The binder studied here, a nanobody, covers a patch of strands and adjoining loops on HpaR, the homoprotocatechuate degradation operon regulator from Alphaproteobacteria. This surface offers exposed backbone groups, threonines and nonpolar side chains, with charged residues nearby.

Target sequence: MEARLTNPPETNRSLPIALLRAREKVMGPIRTMLSDVGVTEQQWRVLRVLNERGTLDPTEIAERSCLLLPSLTRILQTLEGKELITRAPHPTDRRKQLVTITQAGRQLIVDNMEESRRLNAWLKESFGNEKLEQLLDLLNELDTLERT

Starting nanobody: QVQLVESGGGSVQAGGSLRLSCAASGSISSFNIVGWFRQAPGKEREGVAALVLDNGRTYYADSVKGRFTVSLDNAKNTVYLQMNSLKPEDTALYYCAARVPLYGSSGSYYWFAYWGQGTQVTVSA

The two are predicted to dock like this:
Amino acid sequence: MEARLTNPPETNRSLPIALLRAREKVMGPIRTMLSDVGVTEQQWRVLRVLNERGTLDPTEIAERSCLLLPSLTRILQTLEGKELITRAPHPTDRRKQLVTITQAGRQLIVDNMEESRRLNAWLKESFGNEKLEQLLDLLNELDTLERT
Amino acid sequence: QVQLVESGGGSVQAGGSLRLSCAASGSISSFNIVGWFRQAPGKEREGVAALVLDNGRTYYADSVKGRFTVSLDNAKNTVYLQMNSLKPEDTALYYCAARVPLYGSSGSYYWFAYWGQGTQVTVSA
């Protein structure tokens, strides 16, 4: 009974698993900060996207935040209830909405970007600035692939 | 107090062009969105074009896409609506309106809070 079906290749050479492990490594301190301010990681991503891009419709927010629309709808309701965003009818199509970050939402990001800055500094010092930039370039290139 | 003043309306034949101006008396950067709306007699007011001031995105009603262009001149504190290839169906009273960010408001969002007096556009066949 010692023979077993072999497992797939090692997990550290599986790209999806490697990405998950790397994400967990870099997100740990950020999650602690987010718990202290009372927002989830997904809520934080939405706020970051809106702060960077300005007023957007939900389809674009979902795409840029890597969220499904049903998940985003729930997140927007929560963020609106916290007065971190506003929603309003689309000016030329009332069946659509536009989402805007509030000053309170921008301030929440500004007040809590220290942990992201510390993470980035630690990566540059420990992993190396050149390696970090190369990794980011490769990840951005991977993100542009189209499945055919 | 911020006021919006439209100008540039008038009469023109079908196929002609007009450029509407919306001048703000205060800093236009205090607004989130500036929109152009129109109302023909007996019809509901409709949104025609909008400019999102924080990122420069523009939106247009389907009926005017490709013919109308909204733009901003920061130095003049003025938003423009360039209307080309005008049709009789474009005849309406045109309003400039502005939406402000919601801070401390009672609701999820304001609709447009500041409105100009309107400028008439008449397009003859």

Residues are numbered sequentially along each chain, without an antibody numbering scheme. At the start, the binding loop CDR2 lies against the target's Arg53 to Leu56 stretch and reaches His90 and Pro91, while CDR3 covers the region around target Thr86 and Thr100. Every structure and every verdict on binding below comes from computation, and none from experiment. Each variant is made from the running best and compared with it.

## Position 54 to serine

Q: What does D54S, in CDR2, do to the starting design?

A: The variant is predicted to bind worse. Binder Asp54 rests against target Gly54 and hydrogen-bonds to both the backbone and side chain of Thr55. With serine, the nanobody cannot be placed reliably. The shorter, neutral side chain probably cannot maintain those bonds, and Asp54 stays.

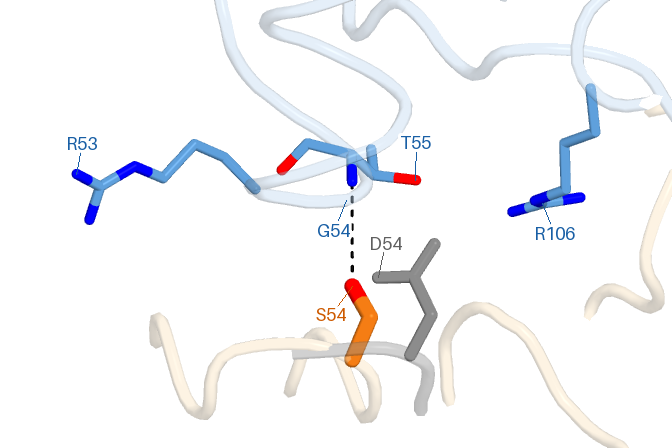
D54S beside target Arg53, Gly54, Thr55 and Arg106, with the old side chain in gray, the new one in orange and target residues in blue. In every panel, a dashed line is a polar contact in that particular model; the description keeps to bonds found in a majority of the models.

## Position 112 to tyrosine

Q: Does the hydroxyl added by F112Y matter in CDR3?

A: The prediction is essentially level. Either ring lies against target Pro91. Elsewhere, binder Asn32 gains a hydrogen bond to target Thr100 and binder Ile33 meets target Leu98, but these bring no clear advantage. The edit is not kept.

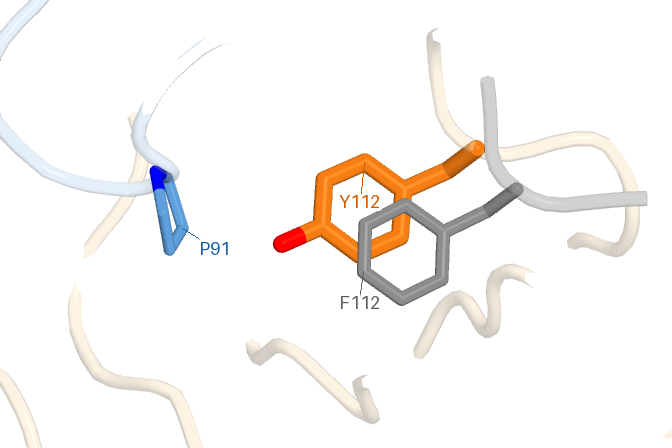
F112Y next to target Pro91.

## Position 50 to threonine

Q: How does A50T, a modest enlargement in CDR2, fare?

A: It comes out behind in the prediction. The methyl group of binder Ala50 sits against target Pro91, and the threonine variant has no dependable placement. A branched, polar side chain may crowd this close fit. Alanine remains.

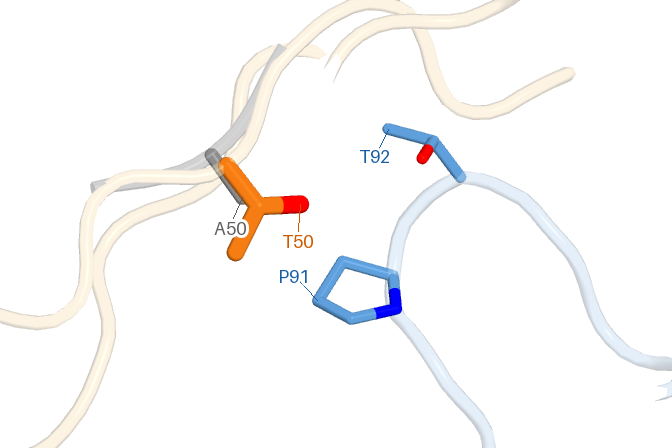
A50T laid onto the earlier design's pose, with target Pro91 and Thr92.

## Position 54 to glutamate

Q: What follows when D54E lengthens the side chain but preserves its charge?

A: Predicted affinity is about the same. Binder Glu54 still touches target Gly54, but exchanges the hydrogen bonds to Thr55 for a salt bridge with target Arg106. The gain and loss appear to cancel, and the starting design remains the running best.

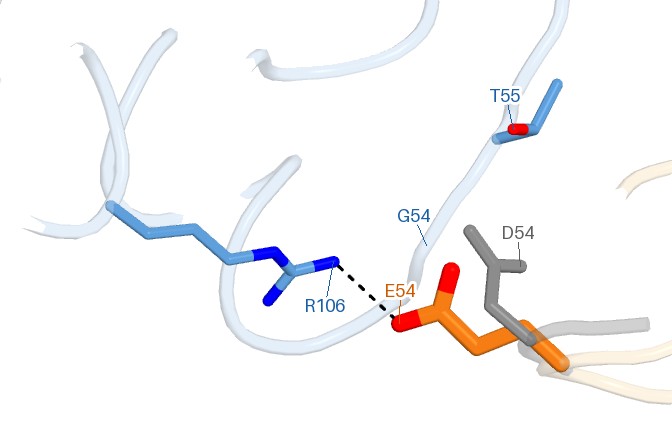
D54E with target Gly54, Thr55 and Arg106.

## Position 59 to leucine

Q: What comes of Y59L, which replaces an aromatic ring in CDR2 with a smaller aliphatic group?

A: The modelled interface improves. Binder Tyr59 lies against target His90 and Leu98, whereas leucine contacts His90 and Pro91. Binder Asp54 also settles against target Thr55. Leucine may fit the proline-bearing loop more closely and let CDR2 seat better. Y59L is carried forward.

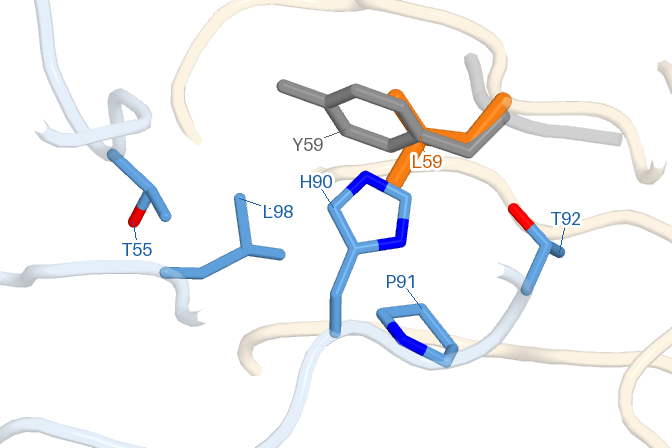
Y59L among target Thr55, His90, Pro91, Thr92 and Leu98.

## Positions 99 and 108

Q: How does R99Q+S108R, removing one CDR3 arginine and adding another, compare?

A: This variant is superior by the score. Binder Arg99 hydrogen-bonds to target Thr100, while Gln99 only grazes Ala88. Binder Ser108 has no lasting contact, and Arg108 just brushes target Glu80. The hydrogen bond from binder Asn32 to target Thr55 also disappears. These contacts do not explain the gain, and neither edit can be credited alone. Both join the running best.

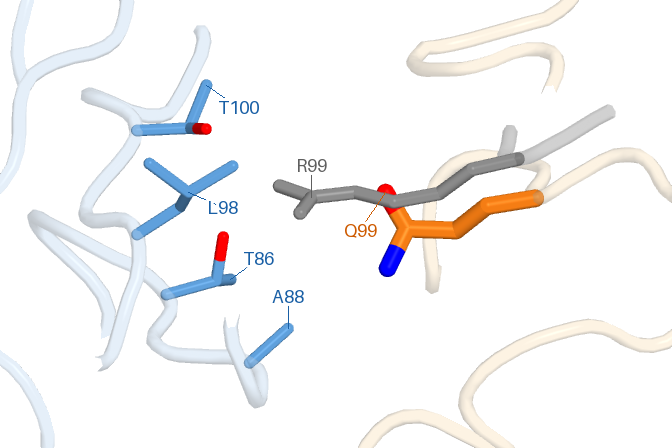
R99Q with target Thr86, Ala88, Leu98 and Thr100.

## Position 59 to tyrosine

Q: With CDR3 now altered, what does the reversal L59Y do?

A: Predicted affinity is lower. Tyrosine again contacts target Leu98 in place of Pro91. Binder Asn32 regains its bond to target Thr55 and binder Arg57 leans on target Leu56, but binder Asp54 loses a hydrogen bond to Thr55. This suggests that the Pro91 contact and the seating of Asp54 outweigh what is recovered. Leu59 stays.

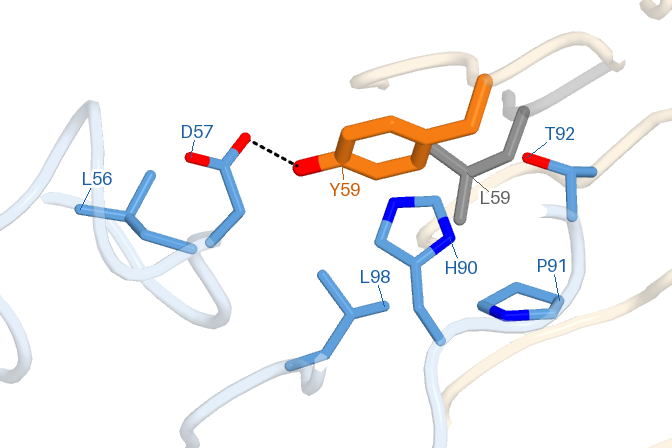
L59Y near target Leu56, His90, Pro91 and Leu98.

## Position 57 to isoleucine

Q: What happens when R57I turns a charged CDR2 residue into a hydrophobic one?

A: The modelled interface deteriorates. Binder Arg57 forms a salt bridge with target Glu60, while isoleucine makes only glancing contact with target Thr55 and Leu56. So little packing seems unable to replace the charge pair, and arginine is retained.

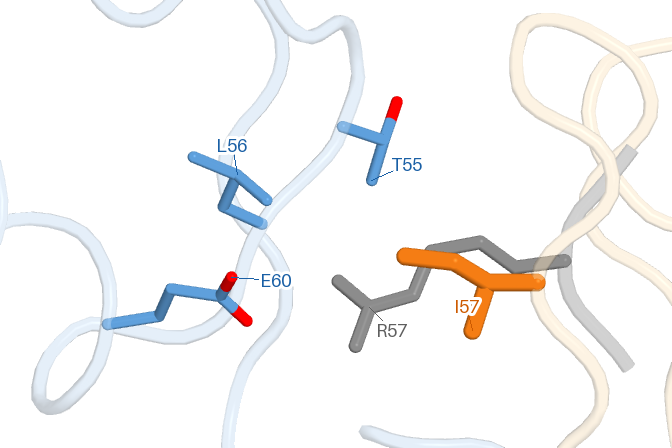
R57I with target Thr55, Leu56 and Glu60.

## Position 55 to aspartate

Q: N55D changes charge in CDR2 while hardly changing shape, so how does it fare?

A: It comes out far behind in the prediction. Binder Asn55 hydrogen-bonds to the backbone of target Arg53 and Thr55, and the aspartate variant finds no trustworthy arrangement. An amide can donate hydrogen bonds to backbone carbonyls and a carboxylate cannot, which is a likely cause. A second negative charge beside binder Asp54 may add to the cost. Asn55 stays.

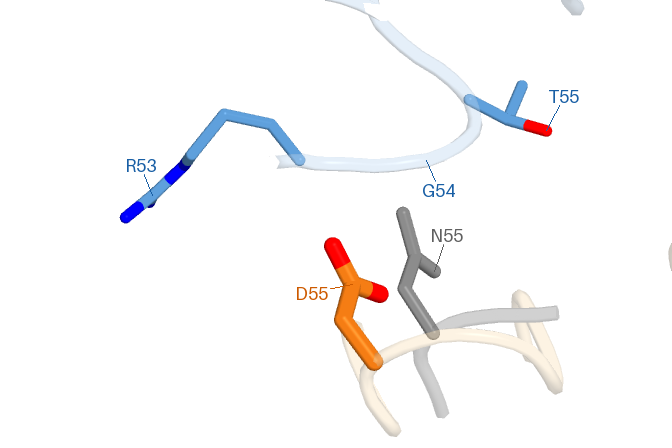
N55D beside target Arg53, Gly54 and Thr55.

## Positions 52 and 55

Q: What is the effect of placing two aromatic rings in CDR2 with V52Y+N55Y?

A: The variant is predicted to bind much worse. In the running best, binder Val52 sits against target Thr55 while binder Asn55 bonds to the target backbone there. With both tyrosines, the nanobody's position is uncertain. Crowding and loss of the amide are both plausible, but their effects cannot be separated. Neither edit is kept.

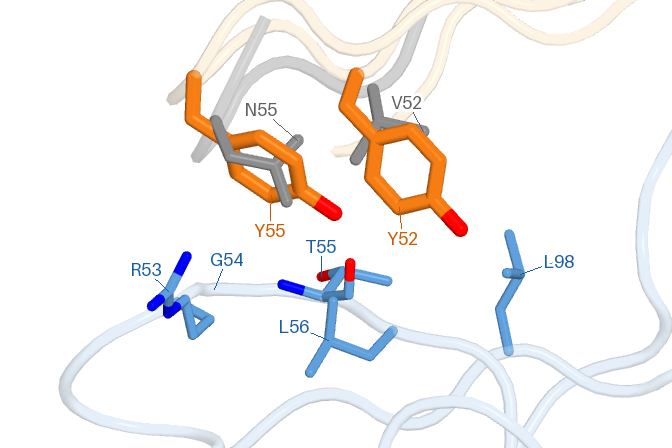
V52Y+N55Y laid onto the earlier design's pose, with target Arg53, Gly54, Thr55, Leu56 and Leu98.

## Position 54 to arginine

Q: Where does the charge reversal D54R leave the design?

A: Predicted affinity is far lower. Binder Asp54 nestles against target Gly54 and Thr55 and hydrogen-bonds to the latter, whereas arginine yields no convincing complex. Its bulk and possible repulsion from target Arg106 may both count. Together with the serine and glutamate variants, this points to a preference for an acid, and Asp54 remains.

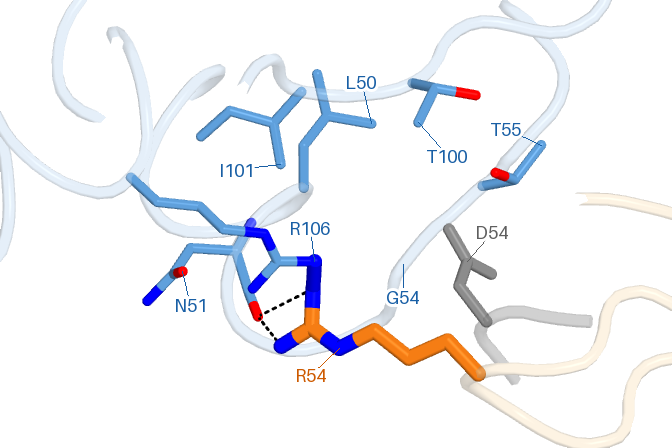
D54R with nearby target residues, including Gly54, Thr55 and Arg106.

## Positions 59 and 104

Q: What does L59Y+G104S, pairing a CDR2 edit with one in CDR3, produce?

A: The pair is greatly inferior by the score. Tyr59 repeats its earlier contact changes, including the lost bond between binder Asp54 and target Thr55. Binder Gly104 skims target Glu83, while serine has no persistent contact. Since L59Y alone costs less on the same background, G104S seems to add harm, perhaps by restricting a loop shape that glycine allows. Both are set aside.

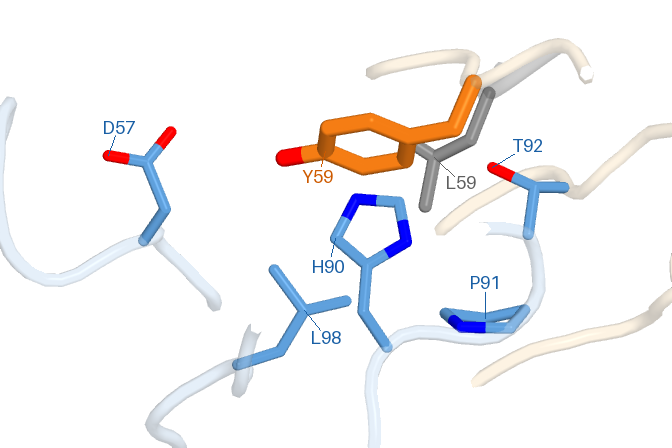
L59Y with target Asp57, His90, Pro91, Thr92 and Leu98.

## Position 101 to isoleucine

Q: How does the design respond to P101I in CDR3?

A: It comes out far ahead in the prediction. Binder Pro101 has no consistent partner, but isoleucine lies against target Thr86 and Thr100, strand residues whose methyl groups can suit a branched hydrophobe. Binder Arg108 now packs and forms a salt bridge with target Glu83, which also accepts a hydrogen bond from the backbone of binder Tyr109. Meanwhile, binder Trp111 and Phe112 leave target Pro89 and Pro91, respectively. Removing proline probably lets CDR3 rearrange, so the gain may extend beyond one side chain. P101I is carried forward.

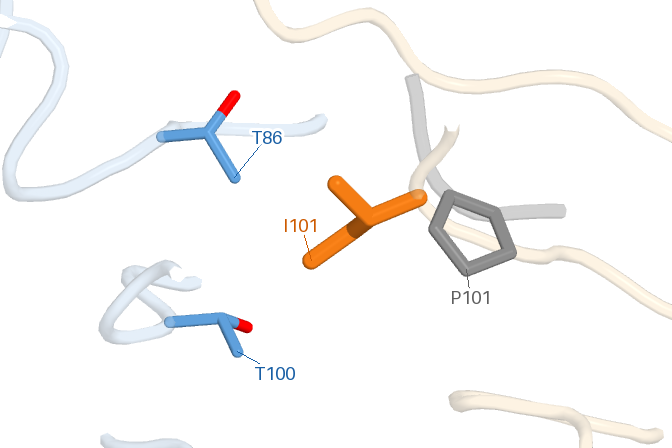
P101I beside target Thr86 and Thr100.

## Position 101 to glutamate

Q: What if I101E puts a charge at that same site?

A: The modelled interface deteriorates sharply. Where binder Ile101 covers target Thr86 and Thr100, glutamate leaves the complex without a reliable geometry. Although threonines can hydrogen-bond, this spot appears to favor nonpolar contact, and burying a charge is costly. Ile101 stays.

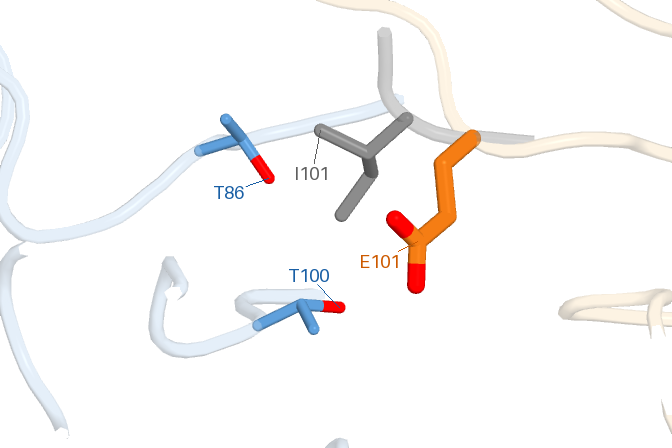
I101E beside target Thr86 and Thr100.

## Positions 59 and 108

Q: How does L59Y+R108T compare with the running best?

A: It is predicted to bind worse. Binder Tyr59 once more trades target Pro91 for Leu98. Binder Thr108 still touches target Glu83 but cannot form arginine's salt bridge. Either edit could contribute, so the value of that bridge is not isolated. Neither is adopted.

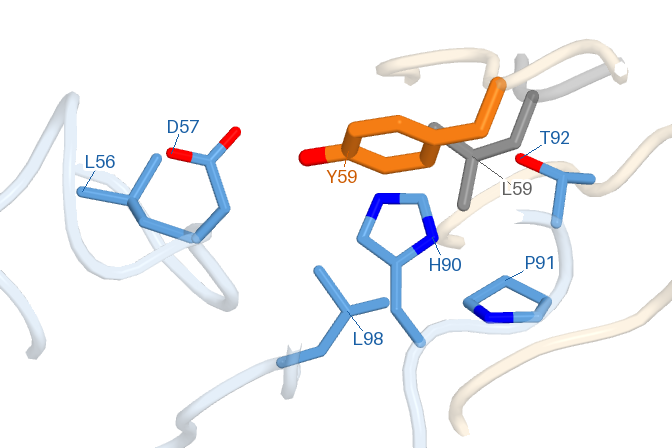
L59Y among target Leu56, Asp57, His90, Pro91 and Leu98.

## Position 57 to tyrosine

Q: What does the aromatic substitution R57Y bring to CDR2?

A: Predicted affinity is much lower. Binder Arg57 pairs with target Glu60, despite lying close to the positive charge of target Arg64. The tyrosine variant cannot be positioned with confidence. As with isoleucine, losing the salt bridge is a likely cause, and the rigid ring may also fit poorly. Arg57 is retained.

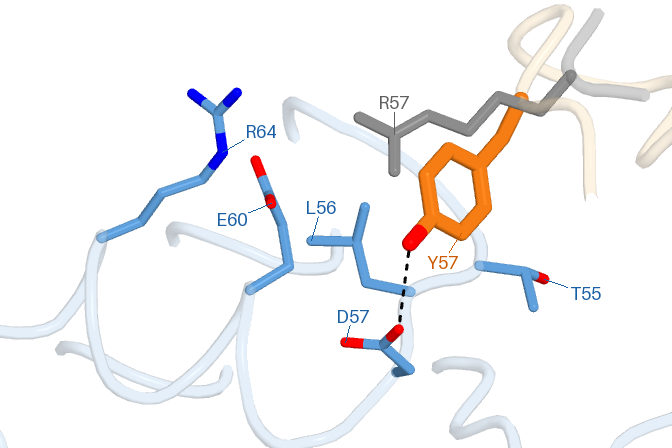
R57Y with target Thr55, Leu56, Asp57, Glu60 and Arg64.

## The resulting design

The overall best is Y59L+R99Q+P101I+S108R. It is predicted to bind far better than the start, and its interface is modelled with moderate confidence.

Final nanobody: QVQLVESGGGSVQAGGSLRLSCAASGSISSFNIVGWFRQAPGKEREGVAALVLDNGRTLYADSVKGRFTVSLDNAKNTVYLQMNSLKPEDTALYYCAAQVILYGSSGRYYWFAYWGQGTQVTVSA

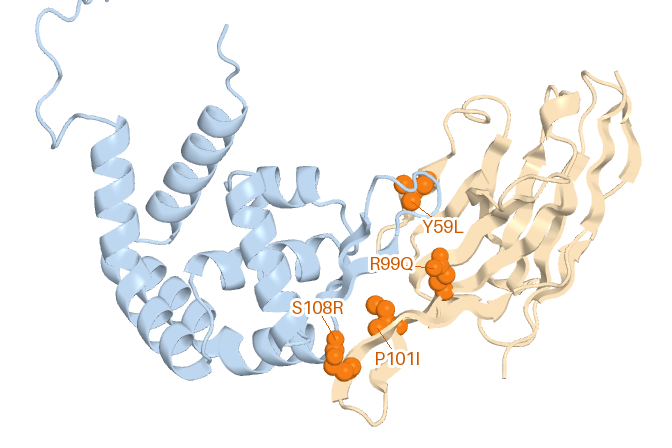
The whole final complex, with the target in pale blue, the binder in pale orange and side chains that differ from the start as orange spheres.

In CDR2, the predictions favor precise polar contacts: an acid at binder position 54 near target Gly54 and Thr55, asparagine at 55 for the target backbone, and arginine at 57 opposite target Glu60. Against target Pro91, they prefer alanine to threonine at binder position 50 and leucine to tyrosine at 59.

In CDR3, they favor a branched hydrophobe, isoleucine, at 101 over target Thr86 and Thr100. Binder Arg108 and Tyr109 engage target Glu83, binder Trp111 lies along target Thr86 to Ala88, and the nanobody's framework Glu44 pairs with target Arg94, though none of these is tested alone.

The predictions argue against a positive charge at binder position 54, an acid at 55 or 101, and giving up the arginine at 57. They also discourage adding bulky aromatic rings to CDR2 and, less directly, replacing the glycine at 104.